User: The target is adenylate kinase from Cardinium.

Target sequence: MLNIILVGPPGSGKGTQAERMIQKYGFISIALGALLRQQIAENGANKSRIEAYINNGQLVPDDISFQIIRELIETKPSDESLLLDGFPRTIVQATFLDNCLVSYHAKIDGVILLDVPNVHLLKRLRERATIEARPDDQDDDKIKARMHIYQQKTLPMLNYYQHQNKLYRVDGTQAIDEVTKAIETIIDRLKL

Starting nanobody, numbered sequentially: QVQLQESGGGLVQAGGSLRLSCAAAGRLSSFARVGWFRQAPGKEREFVGTMIWNGGSTYYADSVKGRFIISRDNAKNTVYLQMNSLKPEDTAVYYCAATRTYYRLPEAYSYWGQGTQVTVSS

Backbone model:
């Protein structure tokens, strides 16, 4: 059983790698961003609050994210490995996650960072928006807001796990298959 | 790896009931969600309902809410769809599916059954 956090800035290819990890290793996946969008589509109790934050590229309040994460960890199949995507993104969230897992005699075993310089991210995101031909999808202010949160909140959270010797950096500028091979090497070592 | 097989389809009059079963080779308890989908001739596959395996939380499409009930039997490694108050528009091939994600859209499901035909006559 391995509990892994996958971290990467917007446009890093994190979703593609998460899908490959699930398929190869059978991780149970908690992807907070997708679950928040699902609550909006289902007209959930927190729809208006969630929309206000997500549409501005901001993190949702911790009361919303903690409720979702706690419930899903409680319902996770007990003998299955966990893949977290999009949470934690702050030190407070990481501390919450570690405390929640201790109650189930579990821990985070590794944090995998898809490391991509900002200049590469802007190029990838702009090319996708141009190809899809939607001018309002080229909103640089939302991209910059997400990158700002990454730098201000998520980088300190990565140091929290680095001090635990749990952080593994992967060069995310490589081809998709090379990034996958690097991730698989890390996971296979952690299983030993 | 799980292999899924639906059964219990057939012909039923409007207002009637059917219970579909989805048996698995491989533990369904190792998955986050098991769900039911359907496809009528000439239409796209549509969501019917889903269940989080542990805890049993369910969610249904508006078109079936209140008429269809998802349940499970962990000992038999089986999920069920009880279909009540059936209508002609419920006529479709019904599929069960399993996923390791908590996302309910069809794209999240990696393992699918072969389907069972349900036909509701007037």
């Amino acid at each position: 059983m391995l509990n892994i956090i996958l971290v990467g800035p917007p446009g890093s290819g994190k979703g593609t790698q998460a899908e490959r990890m699930i398929q190869k290793y059978g991780f149970i996946s908690i992807a907070l961003g997708a679950l928040l969008r699902q609550q909006i589509a289902e007209n959930g109790a927190n729809k208006s609050r969630i929309e206000a934050y997500i549409n501005n590229g901001q993190l949702v309040p911790d009361d919303i994210s903690f409720q979702i994460i706690r419930e899903l960890i409680e319902t996770k199949p007990s003998d299955e490995s966990l893949l977290l995507d999009g949470f934690p993104r702050t030190i407070v969230q990481a501390t919450f996650l570690d405390n929640c897992l201790v109650s189930y005699h579990a821990k985070i075993d590794g944090v995998i960072l898809l490391d991509v310089p900002n200049v590469h991210l802007l190029k990838r995101l702009r090319e996708r928006a141009t190809i899809e031909a939607r001018p309002d999808d080229q909103d640089d202010d939302k991209i910059k807001a997400r990158m700002h949160i990454y730098q201000q909140k998520t980088l300190p959270m990565l140091n929290y796990y680095q001090h635990q010797n749990k952080l593994y950096r992967v060069d995310g500028t490589q081809a998709i298959d090379e990034v996958t091979k690097a991730i698989e090497t890390i996971i296979d070592r952690l299983k030993l | 790896q799980v292999q899924l097989q639906e059964s219990g389809g057939g012909l039923v009059q409007a207002g009637g009931s059917l219970r579909l079963s989805c048996a698995a080779a491989g533990r369904l308890s190792s998955f986050a969600r098991v769900g039911w989908f359907r496809q009528a001739p000439g239409k796209e596959r549509e969501f019917v309902g889903t269940m989080i395996w542990n805890g049993g939380s369910t969610y249904y499409a508006d078109s079936v809410k209140g008429r269809f009930i998802i349940s499970r039997d962990n000992a038999k490694n089986t999920v069920y769809l009880q279909m009540n108050s059936l209508k002609p528009e419920d006529t479709a091939v019904y599929y069960c599916a399993a996923t390791r994600t908590y996302y309910r859209l069809p794209e999240a499901y990696s393992y699918w059954g072969q389907g069972t035909q349900v036909t509701v006559s007037s």

All structures and binding outcomes here are computed, not measured.

If we make Tyr102Phe and Arg104Lys in the nanobody's CDR3, do we lose affinity?

Advisor: No, predicted affinity is kept, and the parent sequence stays. Phe102 lies against target Ile28, Ile30 and Leu72 as tyrosine does, so the hydroxyl seems dispensable. Lys104 is still positive and preserves the salt bridge to target Glu42.

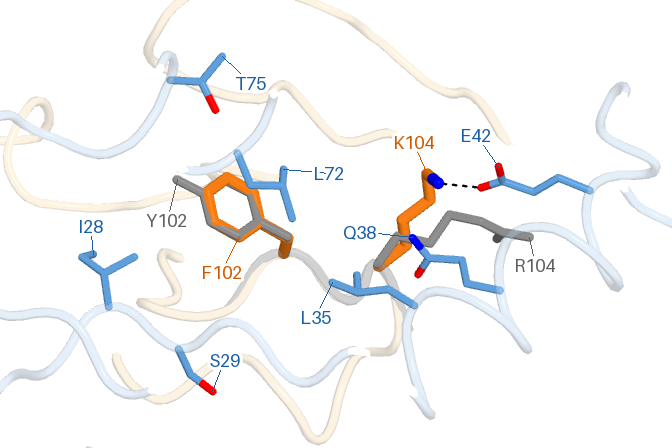
Tyr102Phe and Arg104Lys near target Ile28, Leu72 and Glu42, with old side chains gray, new ones orange and target residues blue. Dashes in these pictures mark polar contacts in a single prediction; the text follows the consensus of the predictions, so the two can differ.

User: Compare the Arg100Val, Arg104Lys variant with the parent sequence: which binds more tightly?

Advisor: The parent sequence, by a large predicted margin; the variant has no reliable binding mode. CDR3's Arg100 lies along target Ile22, Gly26, Phe27 and Ile28, hydrogen-bonds to the Gly26 backbone and pairs with Glu80. Valine has neither that reach nor that charge. Since Lys104 is tolerated in the previous variant, losing Arg100 is the likely cause.

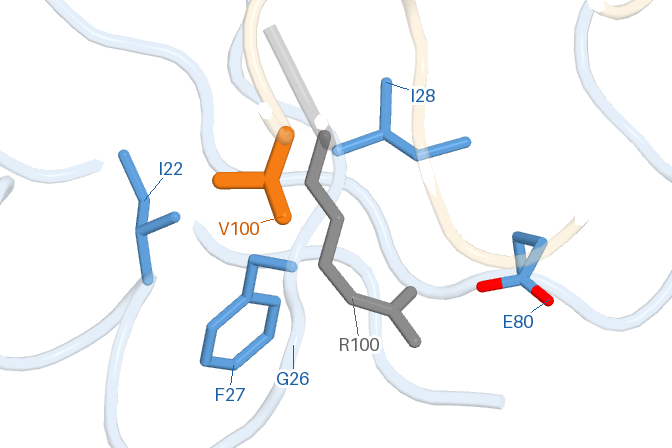
Arg100Val near target Ile22, Gly26, Phe27, Ile28 and Glu80.

User: Should Thr101Lys with Tyr102Phe be avoided?

Advisor: Not necessarily; the pair is predicted to be neutral, so the parent sequence stays. Thr101 in CDR3 only grazes target Ile22 and Ser29, whereas lysine rests on Ile22 and forms a salt bridge with Glu19. Phe102 keeps its hydrophobic partners. The added bridge brings no evident gain here.

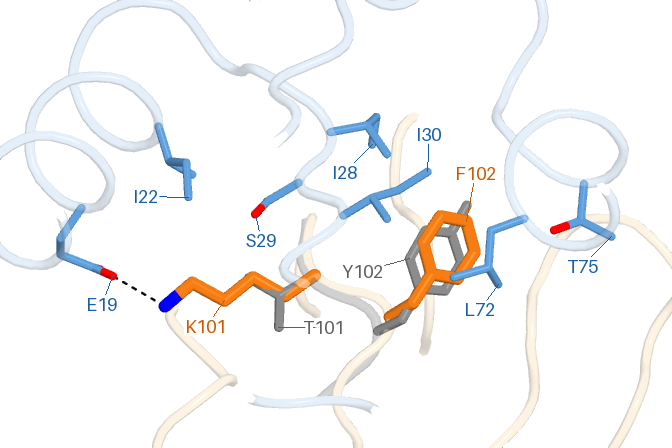
Thr101Lys and Tyr102Phe near target Glu19, Ile22, Ile28 and Leu72.

User: Do Ala32Trp and Thr101Ile strengthen or weaken the complex?

Advisor: They weaken it in the prediction and are dropped. In CDR1, Trp32 reaches target Leu72 as well as Ile28, while Ile101 remains peripheral. Despite gains elsewhere, binder Arg100, Tyr102 and Tyr103 lose target Ile22, Ile28 and Ala34, respectively. The bulky indole may crowd CDR3.

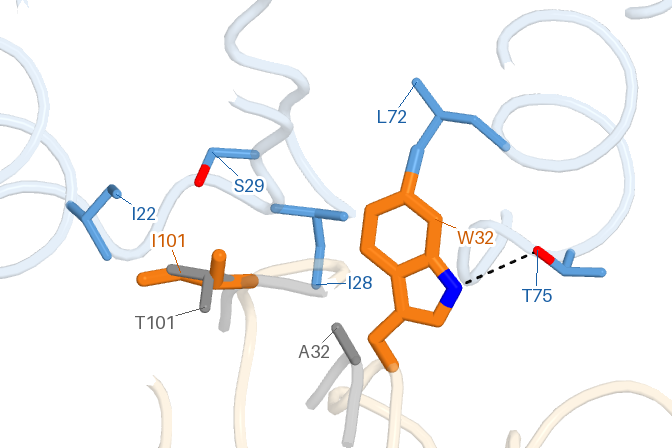
Ala32Trp and Thr101Ile near target Ile22, Ile28, Ser29 and Leu72.

User: If we make Ile52Leu and Thr101Gln, do we lose affinity?

Advisor: Yes, predicted affinity falls, so neither is kept. Leu52 in CDR2 gives up isoleucine's faint contact with target Thr75. Gln101 only brushes target Ser29, and binder Arg100 leaves target Ile22. New hydrogen bonds to the target backbone at Leu72 and Lys76 apparently do not compensate.

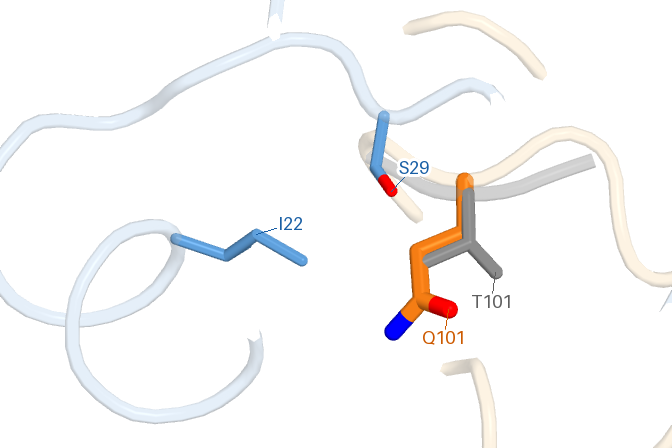
Thr101Gln near target Ile22 and Ser29.

User: Which binds more tightly, the Tyr59Phe, Arg100Phe variant or the parent sequence?

Advisor: The parent sequence is predicted to be far tighter; the variant cannot be placed with confidence. Tyr59 in CDR2, which rests against target Glu42, loses only a hydroxyl. Phe100 offers bulk but cannot replace arginine's bridge to target Glu80 or side-chain hydrogen bonding. Together with the valine result, this suggests that Arg100 is an anchor.

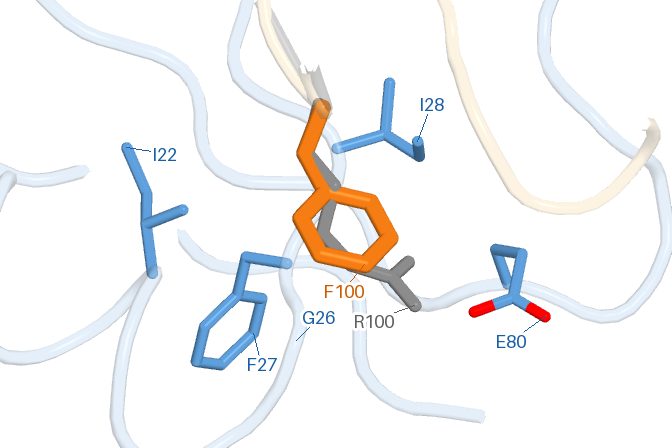
Arg100Phe, laid onto the parent sequence's pose, near target Ile22, Gly26, Ile28 and Glu80.

User: Should Arg33Tyr with Thr101Ile be avoided?

Advisor: No, the pair boosts predicted binding, and this variant becomes the parent sequence. Ile101 now settles its nonpolar side chain against target Ile22 and Ser29. Binder Tyr102 gains a backbone hydrogen bond with target Ser29 and another bond to Thr75. Neither residue at CDR1 position 33 steadily touches the target, so any contribution is probably indirect. Ile101 also appears in the weaker Trp32 variant, so its surroundings seem to matter.

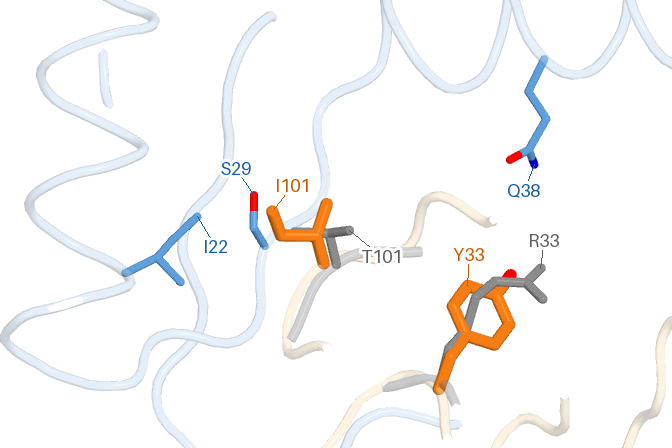
Arg33Tyr and Thr101Ile with target Ile22, Ser29 and Gln38.

User: Do Ile101Arg and Arg104Ser strengthen or weaken the complex?

Advisor: They greatly weaken the modelled complex and are dropped. Arg101 bridges to target Glu19 and keeps Ile22, but loses Ser29. Ser104 hydrogen-bonds to target Gln38 and Glu42, yet is too short to lie along Gln38 and cannot form the Glu42 salt bridge. That lost charge is a plausible cause, though Arg101 may share the blame.

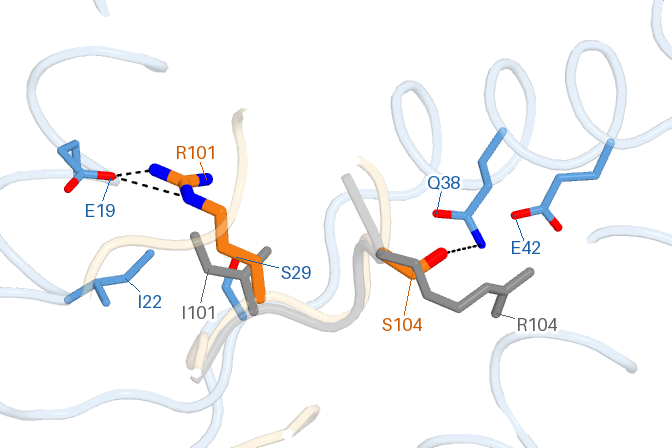
Ile101Arg and Arg104Ser near target Glu19, Ile22, Gln38 and Glu42.

User: If we make Arg27Asn and Phe31Leu in CDR1, do we lose affinity?

Advisor: Yes, computed affinity falls, and the parent sequence stays. Asn27 loses arginine's light contact with target Glu80, and Leu31, like phenylalanine, only skims Ile28. The nanobody shifts, breaking hydrogen bonds from its Asn54 and Arg100 to the target backbone at Thr75 and Gly26. These marginal CDR1 residues may help position the other loops.

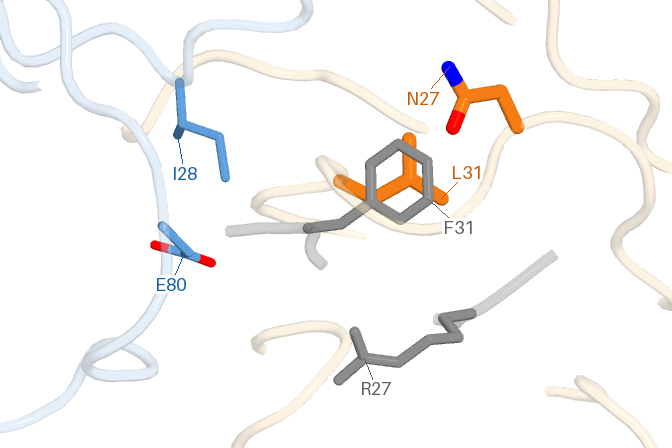
Arg27Asn and Phe31Leu near target Ile28 and Glu80.

User: Compare the Tyr102Leu, Tyr103Asp variant with the parent sequence: which binds more tightly?

Advisor: The parent sequence does, according to the prediction. Leu102 still covers target Ile28, Ile30 and Leu72, though without the hydrogen bond to Thr75. Tyr103 in CDR3 lies against target Ala34 and Gln38, which the short, charged aspartate hardly reaches. Losing that ring probably contributes.

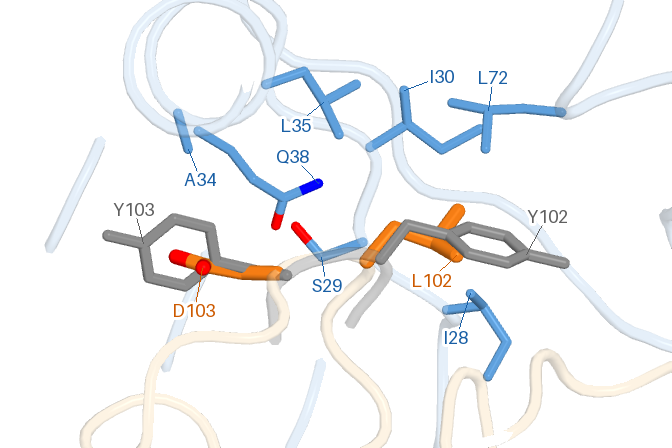
Tyr102Leu and Tyr103Asp near target Ile28, Ile30, Ala34, Gln38 and Leu72.

User: Should Ser30Ile with Asn54Gln be avoided?

Advisor: Yes, predicted binding drops, so neither is kept. Ile30 in CDR1 touches target Glu80 as serine does, but puts a nonpolar group beside a charge. In CDR2, the longer Gln54 leans on target Thr75 without asparagine's hydrogen bond to its backbone. Binder Arg100 also loses target Ile22. Either substitution could be responsible.

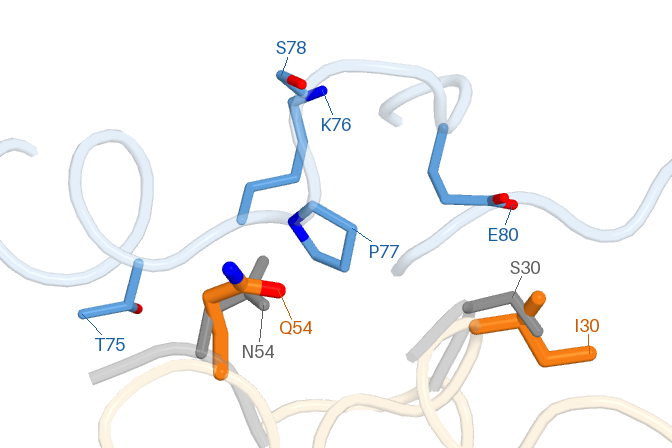
Ser30Ile and Asn54Gln near target Thr75, Lys76 and Glu80.

User: Do Ile101Lys and Tyr102Phe strengthen or weaken the complex?

Advisor: They strengthen the predicted complex, giving a new parent sequence. Lys101 keeps target Ile22 and Ser29 while its amine pairs with Glu19. Phe102 gives up the hydrogen bond to target Thr75 but extends its packing to Thr75 and Lys76. The same residues are neutral in the starting nanobody, which has Arg33, so the benefit may depend on Tyr33.

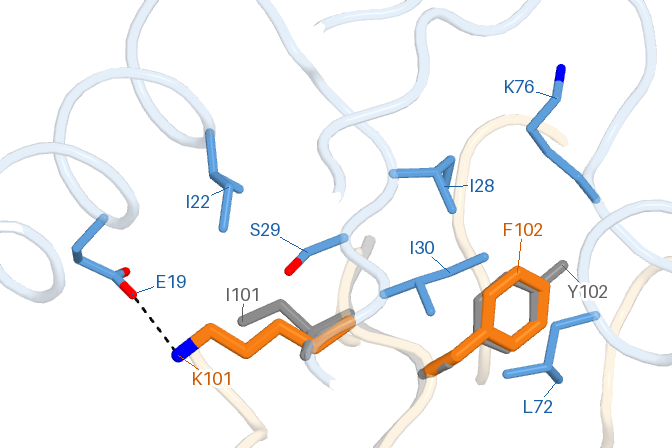
Ile101Lys and Tyr102Phe near target Glu19, Ile22, Ile28, Leu72 and Lys76.

User: If we make Tyr33Arg and Val34Phe in CDR1, do we lose affinity?

Advisor: Yes, predicted affinity falls sharply, and both are dropped. Neither position steadily touches the target before or after. Binder Lys101 loses target Ser29 and binder Tyr103 loses Gln38, but the contacts hardly explain so large a fall. Position 34 normally points into the nanobody core, where phenylalanine might distort the loops' support; losing Tyr33 may also matter.

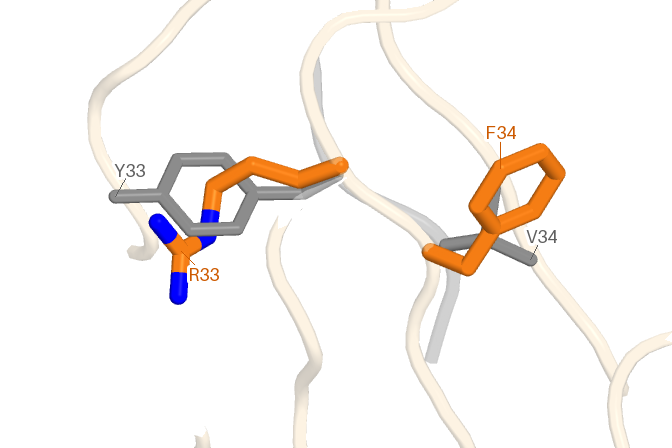
Tyr33Arg and Val34Phe, with no target residue close enough to be drawn.

User: Which binds more tightly, the Phe102Gly, Tyr103Gln variant or the parent sequence?

Advisor: The parent sequence, by a wide computed margin. Gly102 keeps the backbone bond to target Ser29 but has no side chain to cover Ile28, Ile30 and Leu72. Gln103 only grazes the target's Ala34–Gln38 helix. The nanobody shifts and CDR2 lets go of target Thr75, suggesting that backbone pairing cannot make up for the lost rings.

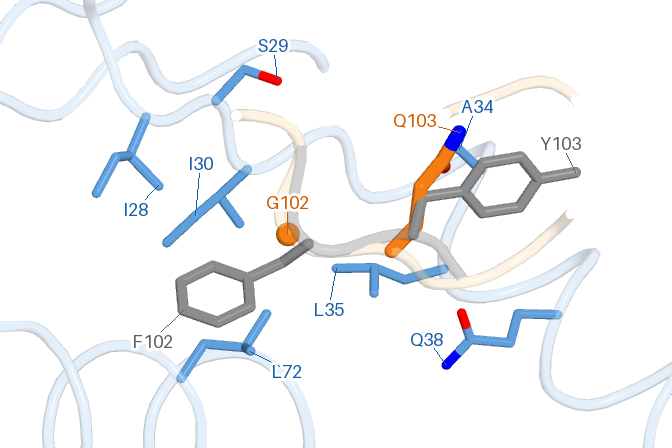
Phe102Gly and Tyr103Gln near target Ile28, Ser29, Ile30, Ala34 and Gln38.

User: Should Phe102Met with Ala108Ser be avoided?

Advisor: No, predicted binding improves, and both are carried forward. Met102 keeps all of phenylalanine's partners and also fits against target Ser29, perhaps because its flexible chain follows the surface better. Binder Tyr103 trades target Gln38 for Leu35, and binder Leu105 gains target Arg37. CDR3 position 108 has no steady target contact either way, though an indirect effect remains possible.

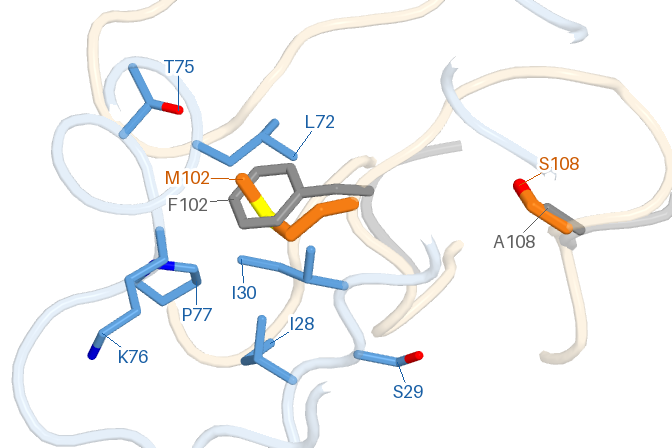
Phe102Met and Ala108Ser with target Ile28, Ser29, Ile30, Leu72 and Lys76.

User: Which design is best overall, and what does this target want from a binder?

Advisor: This last variant, carrying Arg33Tyr, Thr101Lys, Tyr102Met and Ala108Ser, is predicted to bind far better than the start, with a confidently modelled interface.

Final sequence: QVQLQESGGGLVQAGGSLRLSCAAAGRLSSFAYVGWFRQAPGKEREFVGTMIWNGGSTYYADSVKGRFIISRDNAKNTVYLQMNSLKPEDTAVYYCAATRKMYRLPESYSYWGQGTQVTVSS

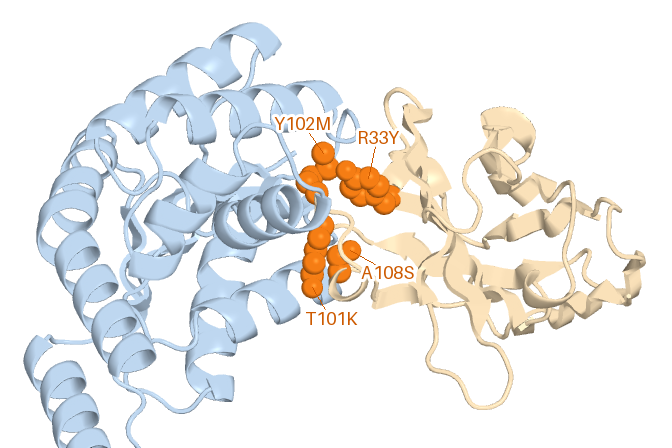
The final complex, with the target pale blue, the binder pale orange and side chains that differ from the start as orange spheres.

The predictions favor an interface carried by CDR3, with a hydrophobic center flanked by positive charges. Binder Arg100, Lys101 and Arg104 meet target Glu80, Glu19 and Glu42, respectively, and lysine also appears acceptable at 104. Position 102 suits a sizable nonpolar side chain, methionine in the best design, over target Ile28, Ile30 and Leu72, while the backbones of 100 and 102 pair with target Ser29. Tyr103 and Leu105 cover the target's Ala34–Gln38 helix.

Outside CDR3, they favor keeping binder Asn54 for the target's Thr75 backbone, Arg27 near target Glu80, and Tyr33 with Val34 as likely support. They disfavor replacing Arg100, removing the charge at 104, stripping the large side chains from 102 and 103, and adding bulk at 32 or 34, although each of these lessons is inferred from paired substitutions.